# An antibody Fv against a Paracoccus 4Fe-4S protein

The target is a 4Fe-4S dicluster domain-containing protein from Paracoccus, possibly a single domain of it.

Target sequence: MALVIQSQCIDVKDGICTASCPVDCIYEGERMFYIHPTECIECGMCESICPVDAIRYEDELDAANAVFARINREVFLNDAGILDEPGGWSRAMTPRRDHPDLPVPARPPVQANQRRR

Its site combines cysteine-rich loops and short helices with an acidic patch around D59 and E60.

Starting antibody: VH: QVQLVQSGAEVKKPGASVKVSCKASGYTFTYYLIHWVRQAPGQGLEWMGTINPATGKTNYAQKFQGRVSMTRDTSTSTVYMELSSLRYEDTAVYYCARNLDFDYDSYSSKNPGALAYWGQGTLVTVSS VL: QSVLTQPASVSGSPGQSITISCTGTSSNVRLRNFVSWYQQHPGKAPKLMIYEATKRPSGVSSRFSGSKSGNTASLTISGLQAEDEADYYCFSNGGRGYWVFGGGTKLTVL

Modelled complex:
Amino acid sequence: MALVIQSQCIDVKDGICTASCPVDCIYEGERMFYIHPTECIECGMCESICPVDAIRYEDELDAANAVFARINREVFLNDAGILDEPGGWSRAMTPRRDHPDLPVPARPPVQANQRRR
Amino acid sequence: QVQLVQSGAEVKKPGASVKVSCKASGYTFTYYLIHWVRQAPGQGLEWMGTINPATGKTNYAQKFQGRVSMTRDTSTSTVYMELSSLRYEDTAVYYCARNLDFDYDSYSSKNPGALAYWGQGTLVTVSS
Amino acid sequence: QSVLTQPASVSGSPGQSITISCTGTSSNVRLRNFVSWYQQHPGKAPKLMIYEATKRPSGVSSRFSGSKSGNTASLTISGLQAEDEADYYCFSNGGRGYWVFGGGTKLTVL
């Protein structure tokens, strides 16, 4: 089981969750962060510390939010449909392309949050 | 300087409730979890739970589920721990603690359970 | 139920090295880099000595070192001094936002 980042992160990207992840399984995208489904060890710290309460345990998602379990997983699929295992996120990495099912923004997308605080 | 200053000692009867305060200063209050830890006389440290001051979200040790309530007041930078239905075995020193500062420049995260800053402790005595 | 097991007591003479063990499971020791160690003198709040299994915070003597192997984390104190006589606790994540202390180890300096 893994934790899942949901819609509250979209266009917010606070990023404190990345500083708390002991296995670096939270990857930056263009409009949100994504949790890798098999690298996560379910420590729960990201869920505890998120300032916008965007993170849930996969087995505690309601039906309306089940789509985000798929979204968090599918951004890590390669062209052959096989789950990439990047081996941990670092701030030096280029943000991943967002999942196509994220809602259309109310205005043009802006730069992701600053790498530093 | 990071400081956590707790309310004074309390004496309570079995069945009552106690509410301990922990006032934080010297840092951005909403950026760090507050842990609550207790220690009965002659015993070890016991983790009770955490509160996120930004959201009010809590995680409680199963032993205290249903009896503990952690809250915060962001206007005064204060967290509270309330323990209800007190028993003699709840006699303990109660501590609040905050983790070590995060380092966003590291490729590996800081341990959020690295409790670097501690309040002075609040003795709660349960006696008839 | 997550448990961190420590010996109840250890002892050593001034100048010796001693090691305190903290044994858990894969979910709280082997797979995680966030075991921390605390020193507590009587009547005082705990003091963080080691974090992330091996790192020392600023102001902690290099006589204190941490290590981890398999399901066991260890705190080693070299060059024992009288002021090292205290209780020592390990602390780690128990999963799903829960944390757990070890039972504690009393260090006596003879």

Antibody residues are marked VH or VL and numbered sequentially along each chain; unmarked residues belong to the target. Each trial is compared with the template, the best design so far. All structures and binding effects here are computed estimates, which experiments would have to confirm.

## The surface around P22, M45 and P51

What does VH G113->L do? This CDR-H3 glycine has no steady contact with the target. Predicted binding is stronger, and the leucine joins the template. It packs against P22 and M45, probably covering a nonpolar patch that glycine cannot reach.

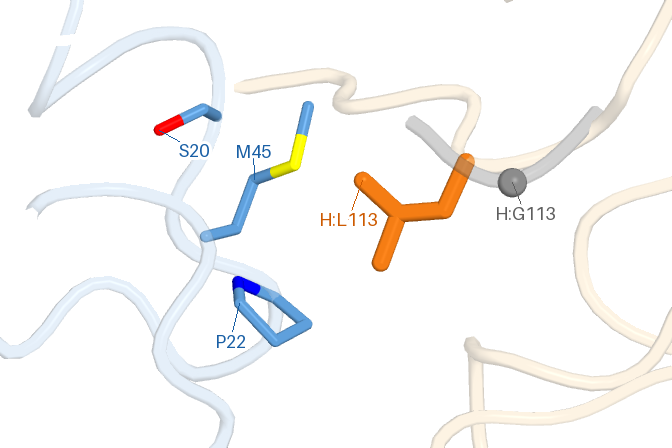
VH G113->L near S20, P22 and M45, with the old side chain gray, the new one orange and target residues blue. The close-ups each come from a single predicted structure, whose polar contacts are dashed; only those that persist from model to model count as bonds in the text.

What follows from VH L113->G + VL N93->I? The leucine rests on P22 and M45, while the CDR-L3 asparagine touches C43 and hydrogen-bonds to its backbone. Predicted binding is much weaker. The leucine's packing disappears, and isoleucine touches C43 without the hydrogen bond. Both losses plausibly matter.

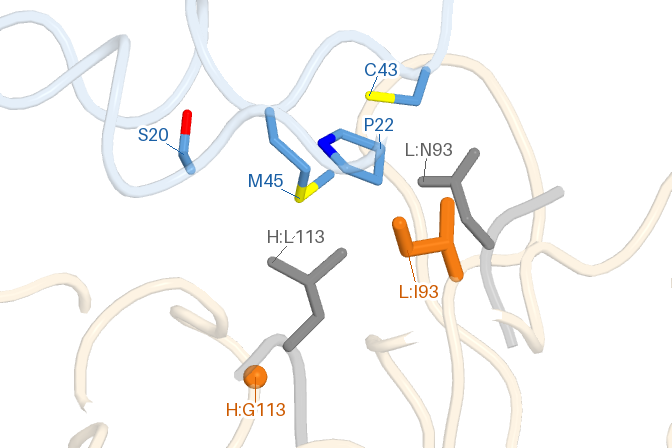
VH L113->G + VL N93->I with S20, P22, C43 and M45.

How does VH T55->Y fare? The CDR-H2 threonine lies against P51. The calculation strongly disfavors the change. Tyrosine packs on and hydrogen-bonds to D53, but VH K57 loses its salt bridge there, and VH L33 and VH N52 lose contacts with I49. The large ring seems to disturb its neighbors.

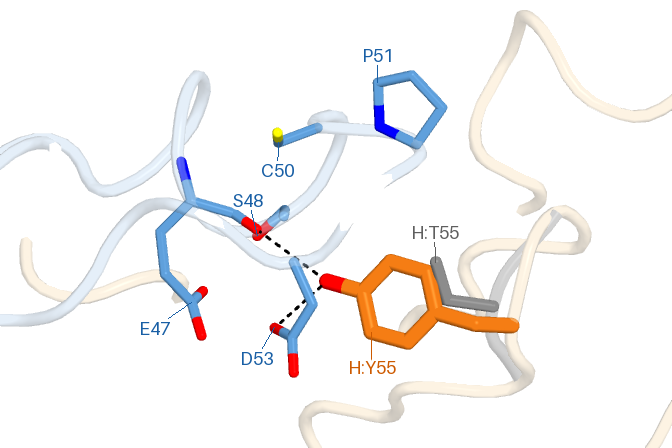
VH T55->Y with E47, S48, C50, P51 and D53.

## The arginine-rich tail and the C43 loop

What is the effect of VH Y104->W? This CDR-H3 tyrosine touches I16, A19 and R115, and its backbone hydrogen-bonds to R91. Predicted binding is essentially unchanged, so tyrosine stays. Tryptophan keeps most of these contacts and trades A19 for R117, suggesting that either ring serves here.

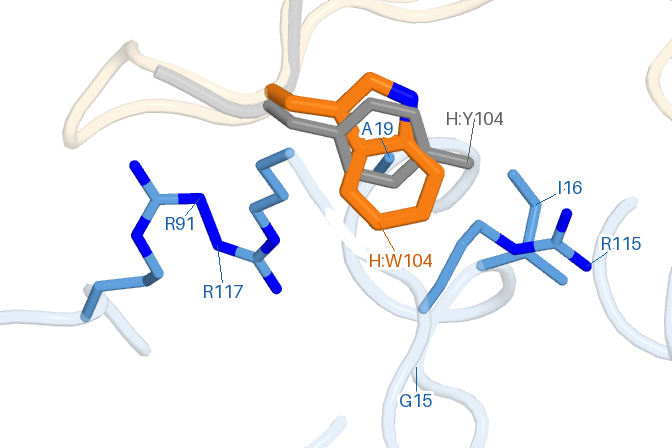
VH Y104->W with G15, I16, A19, R91, R115 and R117.

What happens with VL N93->F + VL G97->K? Both original residues hydrogen-bond to the C43 backbone, and the glycine's backbone also bonds to Y57. The variant is predicted to bind worse. Lysine packs on Y57 and pairs with E60, and phenylalanine touches C43, but those hydrogen bonds vanish, along with two-way backbone pairing between VL R96 and E42. A new salt bridge apparently cannot replace the loop's close fit.

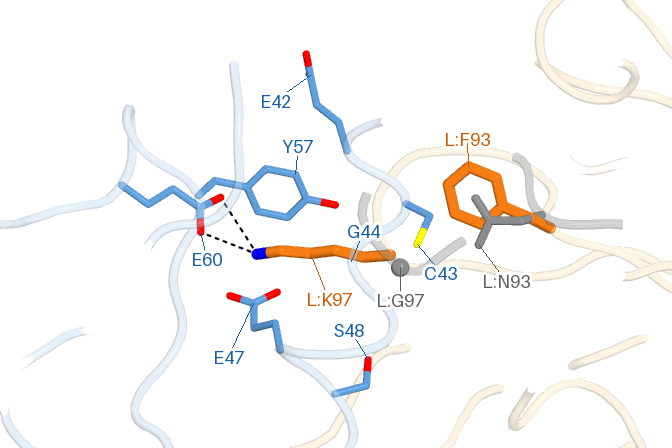
VL N93->F + VL G97->K with E42, C43, G44, E47, S48, Y57 and E60.

Where does VH Y31->D + VL R30->K lead? The CDR-H1 tyrosine leans on R115, and the CDR-L1 arginine has no lasting contact. Predicted binding is improved, and both changes enter the template. Aspartate forms a salt bridge with R115, while lysine only grazes I41. Charge pairing with the basic tail is an appealing explanation, though neither change is tested alone.

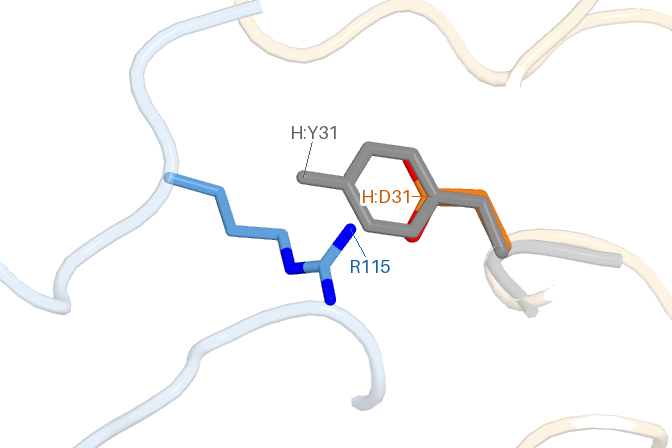
VH Y31->D beside R115.

What about VL N93->H? The asparagine sits against C43, bonded to its backbone. Predicted binding is reduced. Histidine preserves both interactions, yet VL R96 loses backbone hydrogen bonds to E42 and Y57, and VH L113 leaves P22. Hydrogen bonding alone thus seems insufficient: this position probably needs asparagine's compact shape too.

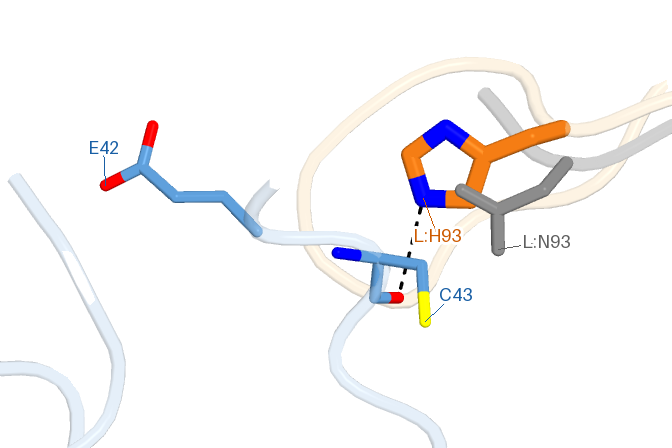
VL N93->H with E42 and C43.

## The A19 helix and the acidic patch

How does the interface respond to VH Y104->N? In this template, tyrosine packs against A19, R115, R116 and R117. Predicted binding is weaker. Asparagine holds no steady contact, which suggests that a broad side chain is needed to reach these surfaces.

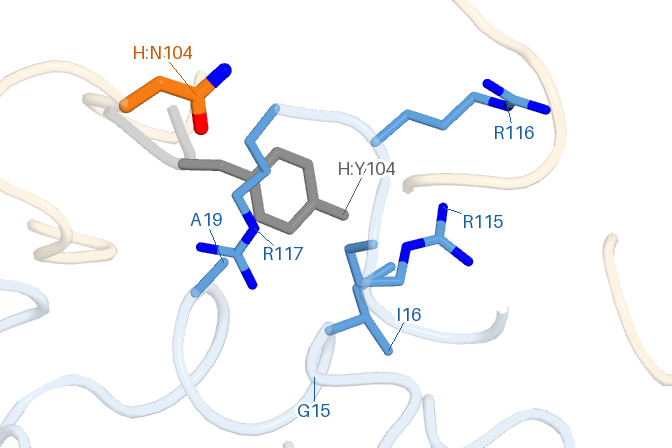
VH Y104->N with G15, I16, A19, R115, R116 and R117.

What comes of VH Y104->F + VL R96->E? The tyrosine spans A19 and the tail. The CDR-L3 arginine forms salt bridges with E42, D59 and E60, packs on E42 and Y57, and bonds to both through its backbone. The pair is predicted to bind far worse, and no reliable bound arrangement emerges. Repulsion between glutamate and the acidic patch is a likely cause, though the lost tyrosine hydroxyl may contribute.

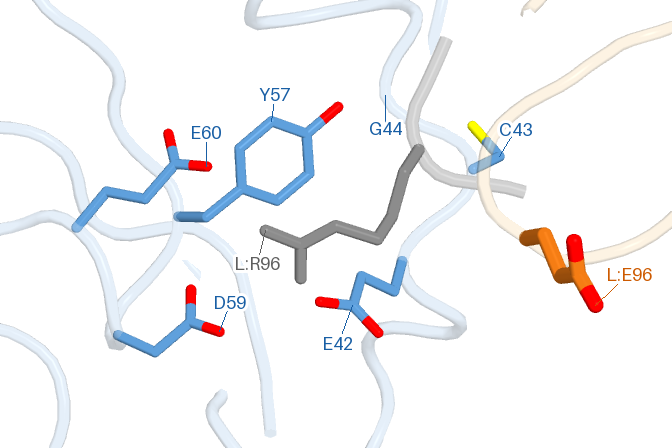
VL R96->E laid onto the template's pose, with E42, C43, G44, Y57, D59 and E60.

And VH D31->Y + VL R96->M? The aspartate pairs with R115, and the arginine with E42, D59 and E60. Predicted binding is sharply reduced, and the antibody's placement becomes uncertain. Methionine is long but uncharged, and tyrosine is neutral too, so the pair presumably forfeits salt bridges in both regions.

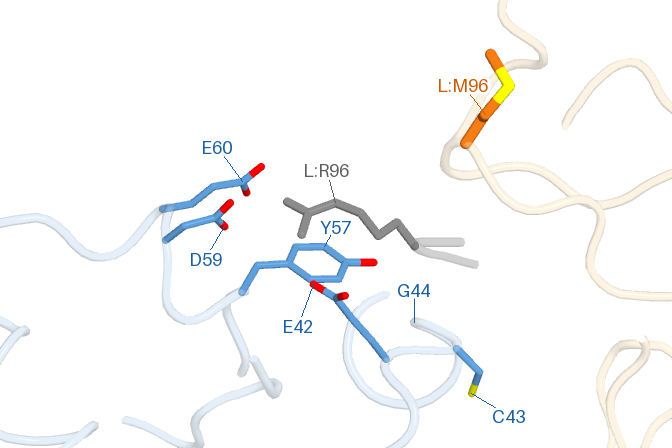
VL R96->M laid onto the template's pose, with E42, C43, G44, Y57, D59 and E60.

What does VH D103->H + VH Y104->A bring? The aspartate has no consistent target partner, whereas the tyrosine covers A19 and the tail. This combination is heavily disfavored by the calculation. Histidine reaches A19, but alanine hardly brushes it, and VH N52 loses its bond to I49. Removing the large ring probably contributes, as the asparagine trial suggests.

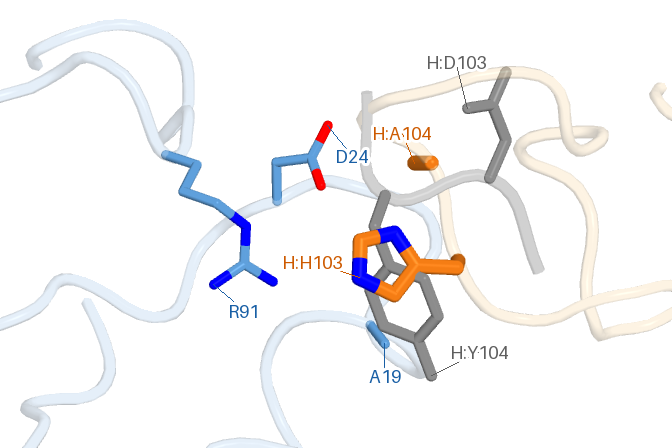
VH D103->H + VH Y104->A with A19, D24 and R91, the old binder laid onto the new pose.

How does VH F102->T + VH Y104->D turn out? Phenylalanine lies on I16, A19 and S20, and tyrosine on A19 and the tail. Predicted binding is far weaker, with no dependable model of the complex. Small polar groups likely leave this largely nonpolar helix face uncovered, even though aspartate might seem suited to the nearby arginines.

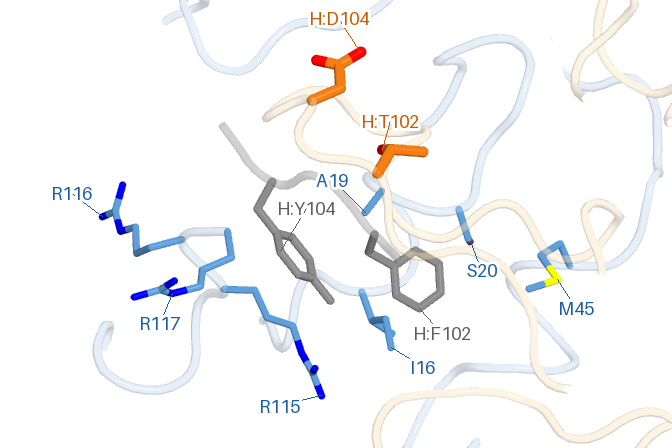
VH F102->T + VH Y104->D laid onto the template's pose, with I16, A19, S20, M45, R115, R116 and R117.

## Around M45

What results from VH N99->Q? This CDR-H3 asparagine only skims M45. Predicted binding is about the same, and the template keeps asparagine. Glutamine's contact is equally faint, so its extra length appears to add little.

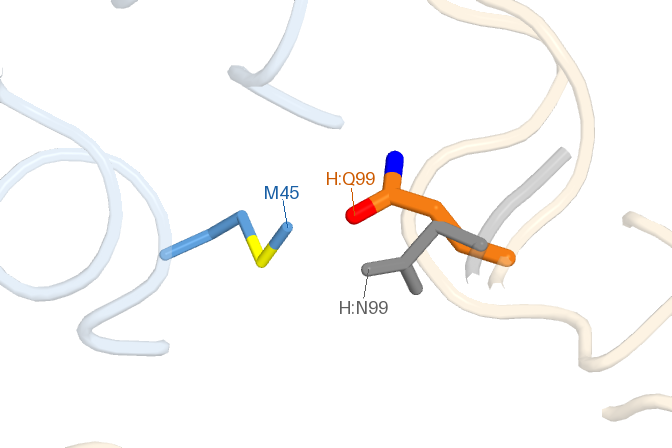
VH N99->Q beside M45.

What is the outcome of VH L33->F + VH P112->E? The CDR-H1 leucine nestles against M45, S48 and I49, and the CDR-H3 proline touches S20. The variant is predicted to bind much worse, and its position on the target is unresolved. Phenylalanine may crowd the helix, or replacing proline with a charged residue may unsettle the loop; the trial cannot separate these possibilities.

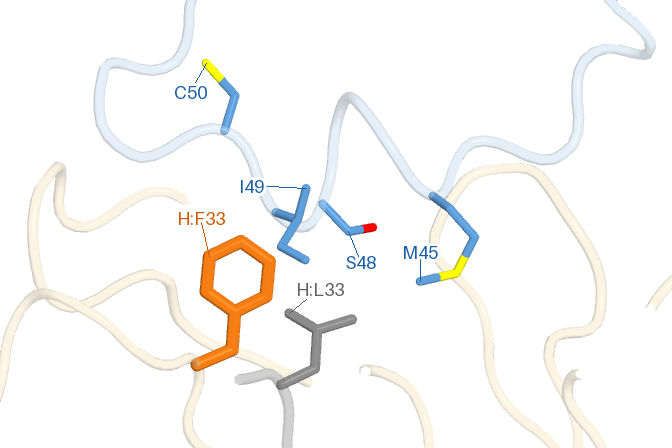
VH L33->F with M45, S48, I49 and C50.

## The I16 helix and the light-chain edge

What does VH Y104->W + VL R32->F produce? The tyrosine contacts A19 and the tail, and the CDR-L1 arginine rests on I41. Predicted binding is stronger, and the pair is carried into the template. Tryptophan covers G15, I16 and A19, with a backbone hydrogen bond to R91. Phenylalanine has no steady contact, but neighboring VL L31 gains C43. Since tryptophan alone made little difference on an earlier template, the gain may depend on an adjustment of CDR-L1 or on the combination.

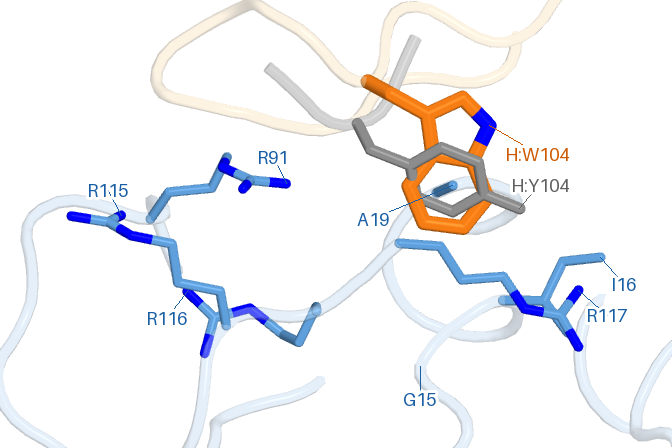
VH Y104->W with G15, I16, A19, R91, R115, R116 and R117.

How does VH S108->D + VL G95->N compare? The CDR-H3 serine just reaches D24, and the CDR-L3 glycine lightly touches E42 and C43. The calculation disfavors the pair. Aspartate makes no lasting contact, and asparagine only grazes I41, E42 and C43. Some packing appears elsewhere, but VH L113 loses P22, VL L31 loses C43, and VL N28 loses its bond to I41. Repulsion from D24 or crowding in CDR-L3 could be responsible.

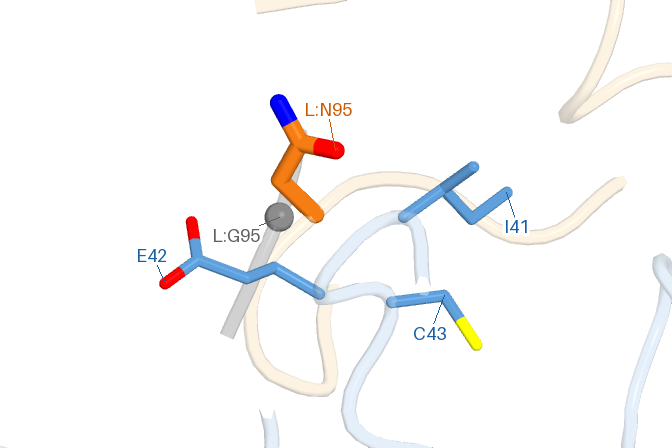
VL G95->N with I41, E42 and C43.

What happens under VH W104->Y + VL R96->K? Tryptophan lies across G15, I16 and A19, while arginine pairs with D59 and E60 and contacts E42 and Y57. Predicted binding is reduced. Tyrosine packs on A19 and R91 but misses G15 and I16. Lysine keeps the E42 backbone bond and Y57 packing, yet forms neither salt bridge. Arginine's reach and broad charged tip may matter, although the ring change could share the cost.

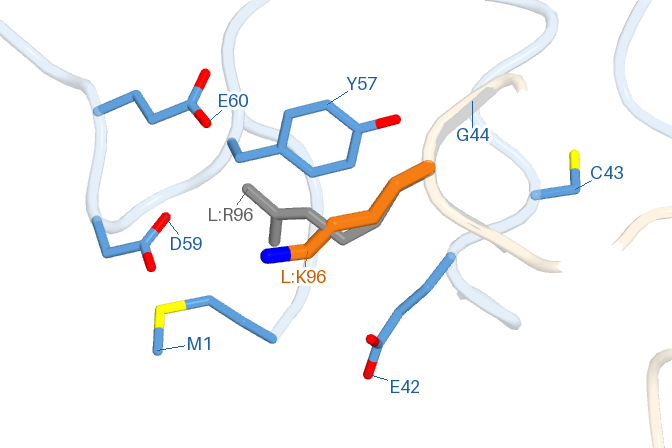
VH W104->Y + VL R96->K, showing the VL change with M1, E42, C43, G44, Y57, D59 and E60.

## The whole interface

The best design carries VH Y31->D + VH Y104->W + VH G113->L + VL R30->K + VL R32->F. It is predicted to bind far better than the starting antibody, with a confidently modelled interface.

Final sequence: VH: QVQLVQSGAEVKKPGASVKVSCKASGYTFTDYLIHWVRQAPGQGLEWMGTINPATGKTNYAQKFQGRVSMTRDTSTSTVYMELSSLRYEDTAVYYCARNLDFDWDSYSSKNPLALAYWGQGTLVTVSS VL: QSVLTQPASVSGSPGQSITISCTGTSSNVKLFNFVSWYQQHPGKAPKLMIYEATKRPSGVSSRFSGSKSGNTASLTISGLQAEDEADYYCFSNGGRGYWVFGGGTKLTVL

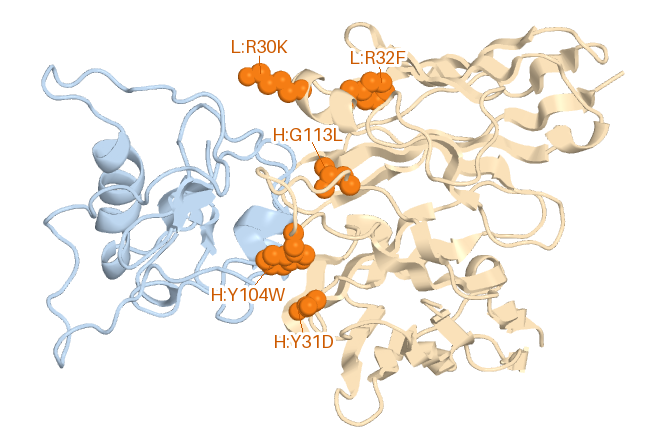
The final complex, with the target pale blue, the binder pale orange and side chains that differ from the start as orange spheres.

The predictions favor nonpolar coverage of the target's helices and the P22 patch: leucine at VH 113 against P22 and M45, and a large aromatic ring at VH 104 over A19. VH F102 and VH L33 extend that coverage, though neither is changed alone. Compact VH T55 suits P51, beside the hydrogen bonds of VH N52 and VH N59 and the salt bridges of VH K57.

The C43 loop appears to want a close backbone fit, supplied by VL N93, VL R96 and VL G97. The favored designs also match charges, with arginine at VL 96 facing D59 and E60, and aspartate at VH 31 facing the tail, where it pairs with R117 in the final model.

The calculations argue against small side chains at VH 104, tyrosine at VH 55, bulkier residues at VL 93 and, on the evidence of paired changes, replacing VL R96. Above all, they caution against gaining a new contact at the expense of neighboring hydrogen bonds.